# Fitting a nanobody to a DUF2267 protein

An arginine projects from a helix of our target, a DUF2267 domain-containing protein from Pseudomonadota, with an aspartate and a methionine nearby. The starting nanobody meets this patch mainly through its CDR3 loop. All structures and binding effects here are computed estimates that would need confirming at the bench.

Target: MSLTGLEVFDETLHKTNTWLKEIGEMLGSDRREAYQALRAVLHCLRDRLTIDEAAHLGEQLPMLIRGIYYEAWRPAGKPEKIRSREEFLALIDTRLPNTALVNREDAVRAVFQTLENHVSAGEIGHVVQSLPKEIRALWPVTWASSGPAAK

Starting nanobody: EVQLVESGGGLVQPGGSLRLSCAASGFTVSKFLVAWFRQAPGKEREGVSGIKESEGSIYYADSVKGRFTISSDNAKNTVYLQMNSLRPEDTAVYYCARWFPNDFEPLDPRGYVYWGKGTLVTVSS

Co-folded model of the target and the binder:
Amino acid sequence: MSLTGLEVFDETLHKTNTWLKEIGEMLGSDRREAYQALRAVLHCLRDRLTIDEAAHLGEQLPMLIRGIYYEAWRPAGKPEKIRSREEFLALIDTRLPNTALVNREDAVRAVFQTLENHVSAGEIGHVVQSLPKEIRALWPVTWASSGPAAK
Amino acid sequence: EVQLVESGGGLVQPGGSLRLSCAASGFTVSKFLVAWFRQAPGKEREGVSGIKESEGSIYYADSVKGRFTISSDNAKNTVYLQMNSLRPEDTAVYYCARWFPNDFEPLDPRGYVYWGKGTLVTVSS
């Protein structure tokens, strides 16, 4: 039985499952919770970027993940004026279910690490540099200090 | 929120023993690498011991092997460091920390993103 019958659909499902597996392993959570984290963090990151920045990042996402990323996007009024770590994490809380077992800061760190694993270093650099310092600190150590000690 | 609360520090004579406790909340200790670090006055923070029970991984710094034992109690979500045969050079503030996946070595403090406030251990006559 063909899964979808179209290679591009099979590929995006495979890539999405790969991302969810990576996130779930970092969080110690199941795939459902990994999906919740992915969606919440991508939306909050998207809304903190300018339209051009969000579009450039979107170009490097797998097709299904890009659909998740663009869902319910309202570009007018972006980037949102969020400067502190606490404000950003509060937005993450509003996007997670009340019963979520996933820690909000872990969710951000896991999704940011997964983005670094799959998105070009050049694009990650642009995204990180567009963020306030306190939000940059949630990215992998290699980007938080603008100069990784380990490679 | 991830929180790590150390306890069990104090004053002890050389050759004595102490057991440190790291009570964790906001995550399940057995699923993550949790480690003890220490920092003596004027010195850099150094790794002491770490455990990731889900993988059966246990790490010790050479300076404490045979004297210190790390363990965890999943029911209490707590990591313990049993310190025996204590020496004056073990005097330090001991910190509990939790790993977040990266390429650093298991006892490298740069790989840890959540830290407790520390508990003081003084070994002196």

Numbering runs sequentially along each chain, not by an antibody scheme. Mutations are always in the binder, and each step is compared with the reference, the best design up to that point.

## 1. Gly26Asn + Phe32Trp + Tyr114Asn

In CDR1, Gly26 grazes the target's Asn103, and Phe32 its Met26 and Leu27. Tyr114, in CDR3, lies against target Glu105 and Asp106 and hydrogen-bonds to the latter.

These mutations may make the binder far less potent, so the reference stays. No reliable pose emerges. Asparagine probably cannot match the tyrosine's reach or surface, though the CDR1 changes may contribute.

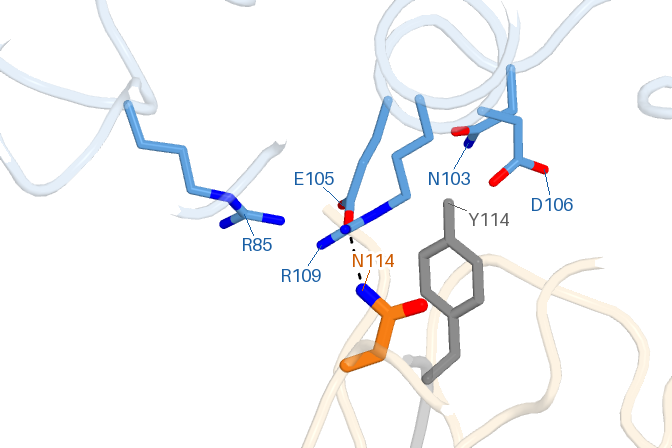
Tyr114Asn near target Glu105, Asp106 and Arg109, with the old side chain gray, the new one orange and target residues blue. Dashes in these pictures mark polar contacts in a single prediction; only those that persist from model to model count as bonds in the text.

## 2. Phe32Tyr + Arg98Ser + Phe100Leu

Phe32 is peripheral, while Arg98 forms a salt bridge with target Asp106. Phe100 sits among the target's Met26, Asp106, Arg109 and Ala110.

The combination is predicted to hurt binding badly and is dropped. Its placement is uncertain. Serine cannot supply the salt bridge, which makes it a plausible culprit, but the three effects are entangled.

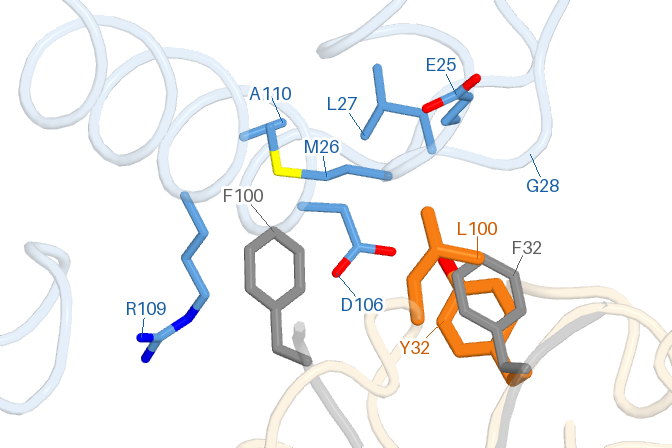
Phe100Leu and Phe32Tyr laid onto the earlier pose, near target Met26, Leu27, Asp106 and Arg109.

## 3. Lys31Gln + Phe32Leu + Tyr114Gln

Lys31 and Phe32 only brush the target, around its Leu27 and Gly28, whereas Tyr114 engages its Glu105 and Asp106.

With these mutations in place, predicted binding is much weaker, and the starting design remains the reference. The variant has no dependable pose. Even this longer amide may be a poor substitute for a ring that both covers surface and presents a hydroxyl.

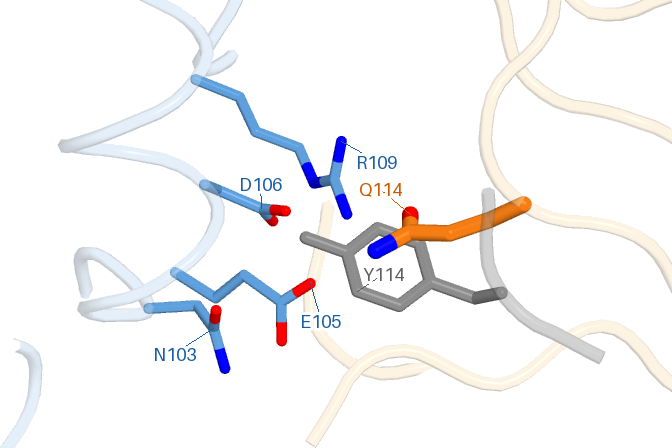
Tyr114Gln beside target Asn103, Glu105, Asp106 and Arg109.

## 4. Pro101Tyr + Val113Pro

Both positions are in CDR3. Pro101 rests on target Met26, and Val113 on target Arg109.

The pair helps modelled binding and becomes the reference. The pose shifts: Tyr101 reaches the target's Met26, Arg109, Pro140 and Trp143, hydrogen-bonding to the arginine, while Pro113 meets its Arg109 and Trp143. Binder Phe100 picks up target Leu27, and binder Trp115 target Trp143. The binder's Glu1 loses a salt bridge to target Arg104, and its Phe104 leaves target Val141.

The tyrosine's broad contact probably outweighs those losses, and proline may stiffen the loop, but neither can be credited alone.

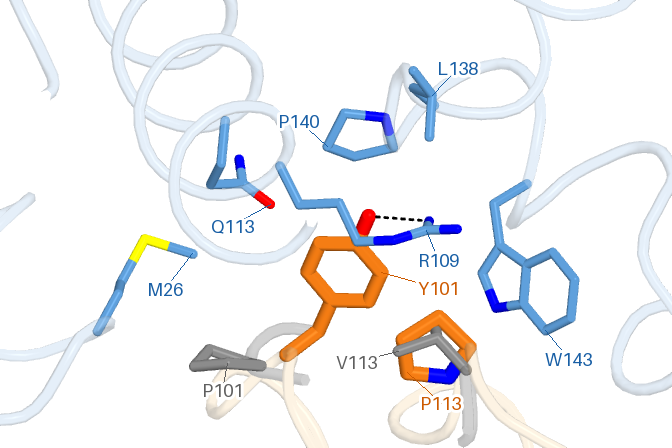
Pro101Tyr and Val113Pro with target Met26, Arg109, Pro140 and Trp143.

## 5. Phe100Arg + Tyr101Arg + Arg110Lys

Phe100 and Tyr101 together cover the patch around target Met26 and Arg109. Arg110 touches target Ala149.

This set may leave the binder far less potent than the reference, and it is discarded. No convincing complex forms. Two new positive charges beside target Arg109 would invite repulsion, besides removing both rings.

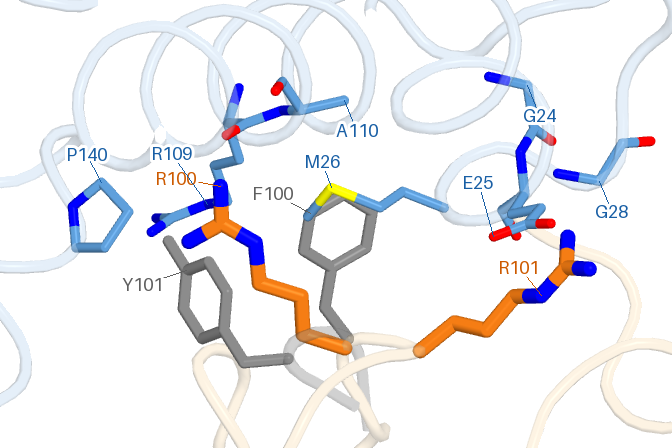
Phe100Arg and Tyr101Arg laid onto the earlier pose, near target Met26, Arg109 and Pro140.

## 6. Phe100His + Tyr101Thr + Tyr114Asp

These three aromatic residues span the site, from the target's Met26 through its Arg109 to its Glu105 and Asp106.

Replacing them is computed to hurt binding severely, so the reference holds. The pose is unresolved. Histidine and threonine offer less hydrophobic surface, and the new aspartate would probably face two target carboxylates.

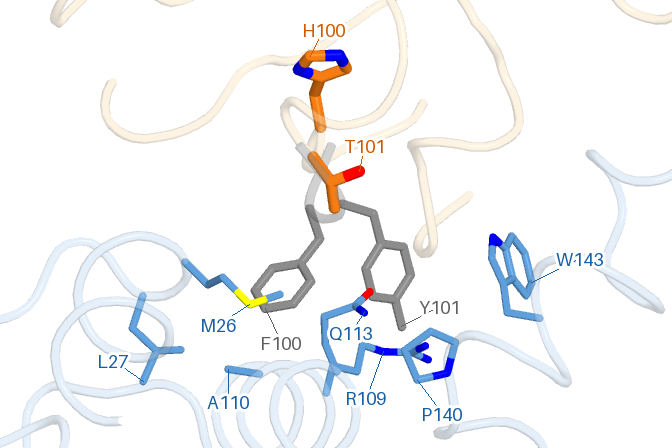
Tyr101Thr and Phe100His laid onto the earlier pose, near target Met26, Arg109, Pro140 and Trp143.

## 7. Glu55Asp + Phe100Leu + Asp103Asn

Neither Glu55, in CDR2, nor Asp103, in CDR3, has a steady partner. Phe100 contacts the target's Met26, Leu27, Asp106, Arg109 and Ala110.

With these changes, predicted binding is stronger, and all three carry forward. Leu100 keeps target Met26, Asp106 and Arg109, Asn103 skims target Gln113 and Asn117, and Asp55 stays clear. Binder Tyr101 trades target Met26 for Gln113. The backbone of binder Tyr112 gains a hydrogen bond to target Trp143, and binder Tyr114 settles against target Asp106.

A smaller hydrophobe may let the loop seat better, though removing the charge at 103 could also matter. Since leucine is tolerated here, the other two mutations of step 2 look more suspect.

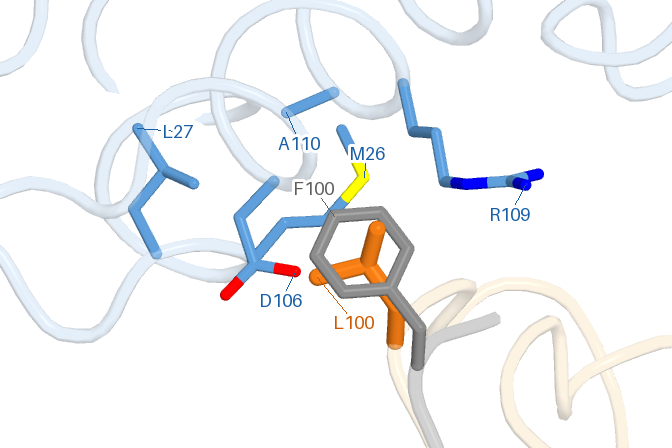
Phe100Leu among target Met26, Leu27, Asp106, Arg109 and Ala110.

## 8. Tyr101Pro + Pro113Val

Tyr101 hydrogen-bonds to target Arg109 and also contacts its Gln113 and Pro140. Pro113 leans on the same arginine.

Restoring the starting residues sharply weakens modelled binding, so we keep the reference. The binder finds no trustworthy position. This undoes step 4 in a new background and supports the value of that pair, without separating its members.

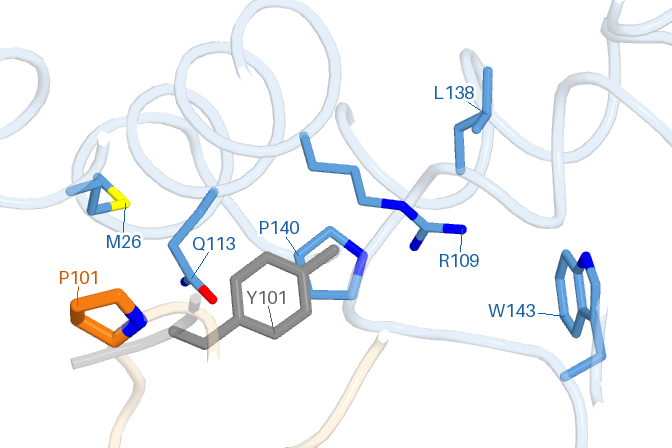
Tyr101Pro near target Arg109, Gln113, Pro140 and Trp143.

## 9. Tyr101Pro + Asn102Ile + Pro109Glu

Next to Tyr101 and its hold on target Arg109, Asn102 lightly touches the target's Glu25 and Met26. Pro109 rests against target Ala149.

The variant may be far less potent and is set aside. In a shifted pose, Pro101 only grazes target Met26, Ile102 meets target Gln113 and Trp143, and Glu109 has no steady partner. Binder Tyr112 and Trp115 lose target Trp143, although binder Pro113 gains it and binder Gln39 reaches target Ala150. Pro113 is retained this time, which suggests it cannot hold the pose without the tyrosine.

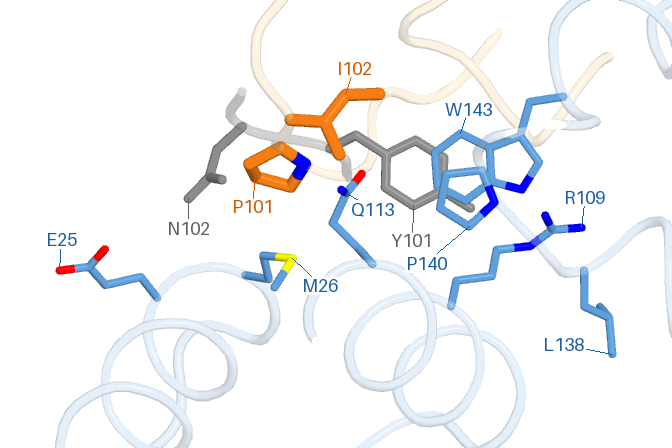
Tyr101Pro and Asn102Ile with target Glu25, Met26, Arg109, Gln113 and Trp143.

## 10. Tyr101Pro + Asn103Asp + Arg110Glu

Tyr101 engages target Arg109, Gln113 and Pro140. Asn103 just reaches the target's Gln113 and Asn117, and Arg110 its Trp143 and Ala149.

These mutations are predicted to hurt binding greatly and are not kept. There is no reliable pose to inspect. Losing the tyrosine is the thread shared with steps 8 and 9, though the added negative charge could contribute.

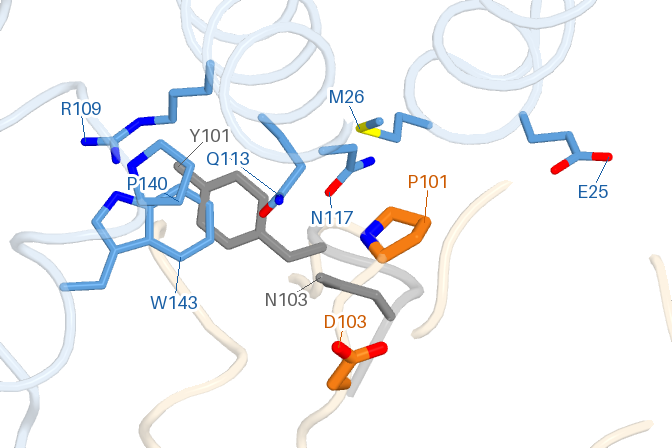
Tyr101Pro and Asn103Asp near target Arg109, Gln113, Asn117 and Pro140.

## 11. Leu100Ala + Tyr101Arg + Pro113Phe

All three original residues touch target Arg109, and Leu100 also meets its Met26 and Asp106.

With the replacements in place, computed binding is far weaker, leaving the reference unchanged. The complex is poorly defined. Alanine probably leaves a gap, arginine brings like charges together, and phenylalanine may crowd the proline's space.

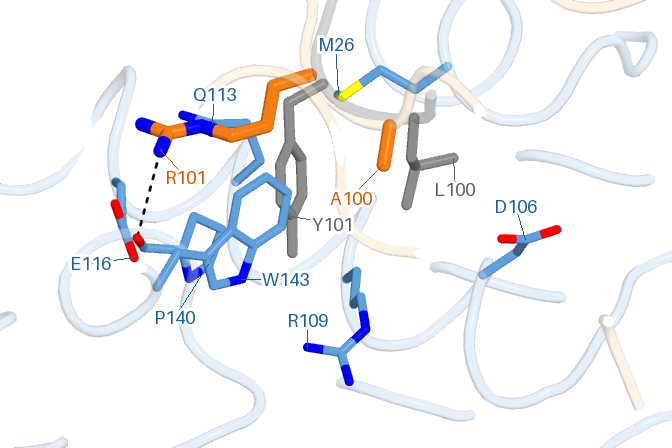
Tyr101Arg and Leu100Ala around target Met26, Asp106, Arg109 and Gln113.

## 12. Tyr101Ser + Asn102Pro + Pro113Val

Tyr101 and Pro113 both contact target Arg109, while Asn102 sits loosely by its Glu25 and Met26.

The change costs a great deal of predicted binding and is dropped. No credible pose results. Serine keeps a hydroxyl but probably lacks the reach to use it as tyrosine does, and relocating a proline may distort the loop.

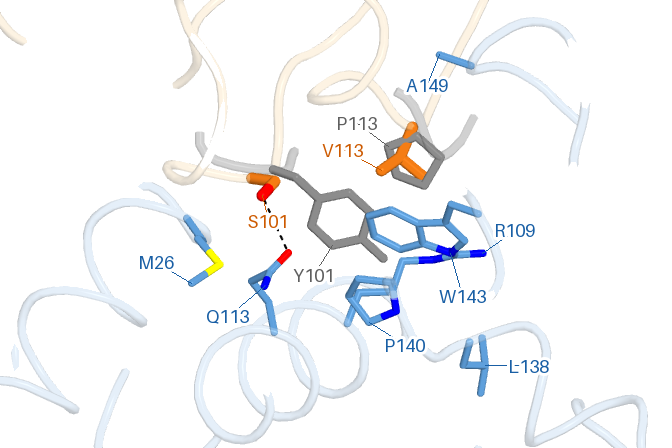
Tyr101Ser and Pro113Val near target Arg109, Gln113, Pro140 and Trp143.

## 13. Trp99Phe + Asn102Ile + Tyr112Phe

Trp99 has no steady target contact, and Asn102 makes only glancing ones with target Glu25 and Met26. Tyr112 hydrogen-bonds through its backbone to target Trp143.

These mutations may make the binder more potent, and the variant becomes the reference. Ile102 now nestles against target Glu25 and Met26, Phe112 keeps the backbone bond, and Phe99 stays out of contact. Binder Asn103 gains a hydrogen bond to target Asn117, while binder Pro109 leaves target Ala149.

Isoleucine plausibly suits the methionine and the glutamate's aliphatic stem, though the aromatic swaps may help indirectly. Its different placement in step 9 suggests that it depends on the surrounding loop, perhaps on Tyr101.

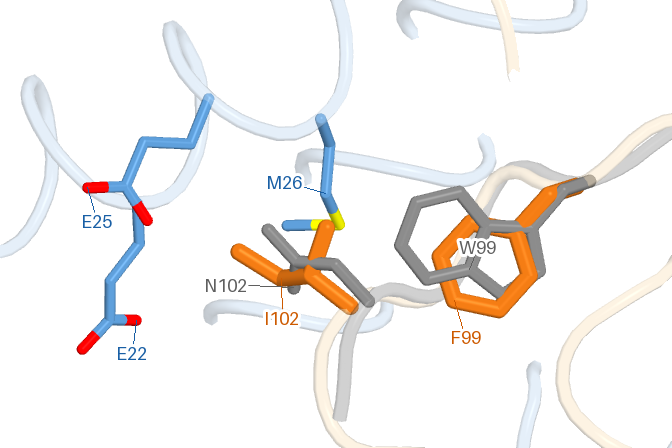
Asn102Ile and Trp99Phe, shown with target Glu22, Glu25 and Met26.

## 14. Leu100Gln + Ile102Asn + Pro113Glu

Leu100 and Ile102 share target Met26, and Leu100 and Pro113 share target Arg109.

The substitutions are expected to hurt binding heavily, so the reference stands. The pose becomes uncertain. Glutamate might in principle pair with the arginine, but any such benefit seems outweighed by the loss of three nonpolar side chains.

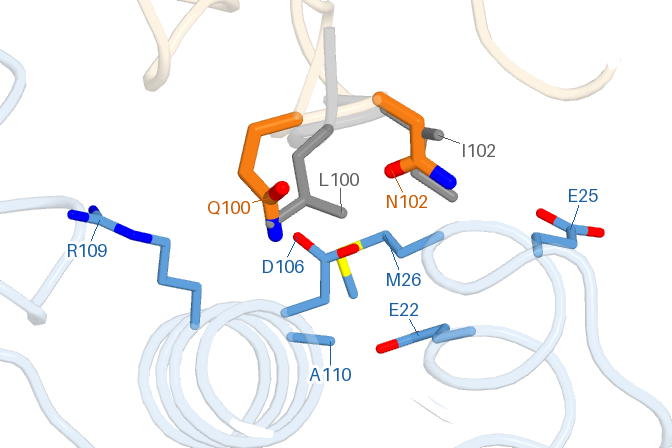
Ile102Asn and Leu100Gln laid onto the earlier pose, near target Glu25, Met26, Asp106 and Arg109.

## 15. Gly26Gln + Leu100Asn

Gly26 lies at the fringe, by target Asn103. Leu100 is central, against the target's Met26, Asp106 and Arg109.

With this pair in place, predicted binding is much weaker, and neither mutation is kept. Gln26 has no steady contact and Asn100 merely brushes target Met26, although binder Ile102 gains target Glu22. Asparagine is close to leucine in size, so polarity is the likely problem, with the lost glycine a possible contributor.

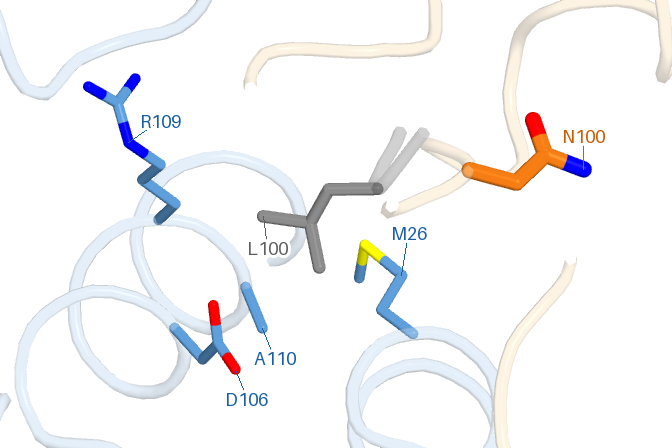
Leu100Asn among target Met26, Asp106, Arg109 and Ala110.

## What this target wants

The best design comes from step 13 and includes the mutations of steps 4 and 7. It is predicted to bind far better than the start, with a confidently modelled interface.

Final nanobody: EVQLVESGGGLVQPGGSLRLSCAASGFTVSKFLVAWFRQAPGKEREGVSGIKESDGSIYYADSVKGRFTISSDNAKNTVYLQMNSLRPEDTAVYYCARFLYINFEPLDPRGFPYWGKGTLVTVSS

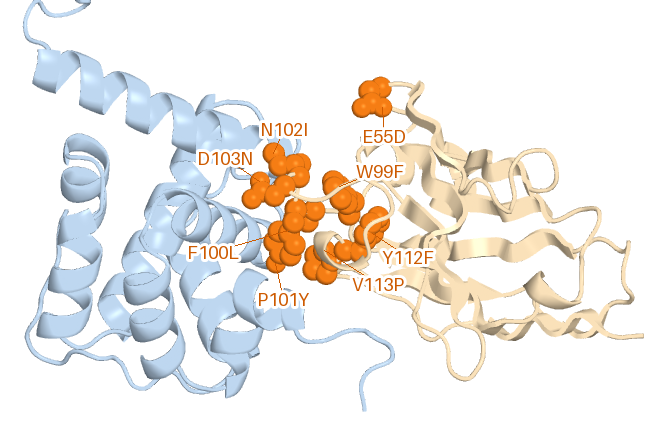
The final complex, target pale blue and binder pale orange, with side chains that differ from the start as orange spheres.

The predictions favor a CDR3 that surrounds target Arg109 with uncharged side chains: a hydrophobe such as leucine at 100, a hydrogen-bonding tyrosine at 101 and proline at 113. Binder Ile102 extends the nonpolar cover over target Met26, and binder Asn103 offers an amide to target Asn117. Target Asp106 is served by the binder's Arg98 and Tyr114, and target Trp143 by its Tyr101, Trp115 and the backbone of residue 112. At the edges, binder Phe32 meets target Leu27, and binder Arg45 and Trp115 meet target Pro148.

The models argue against small or polar residues at binder position 100, positive charge facing target Arg109, and giving up the binder's Arg98, Tyr101 or Tyr114. Every mutation arrives in company, so these preferences are better supported as a pattern than position by position.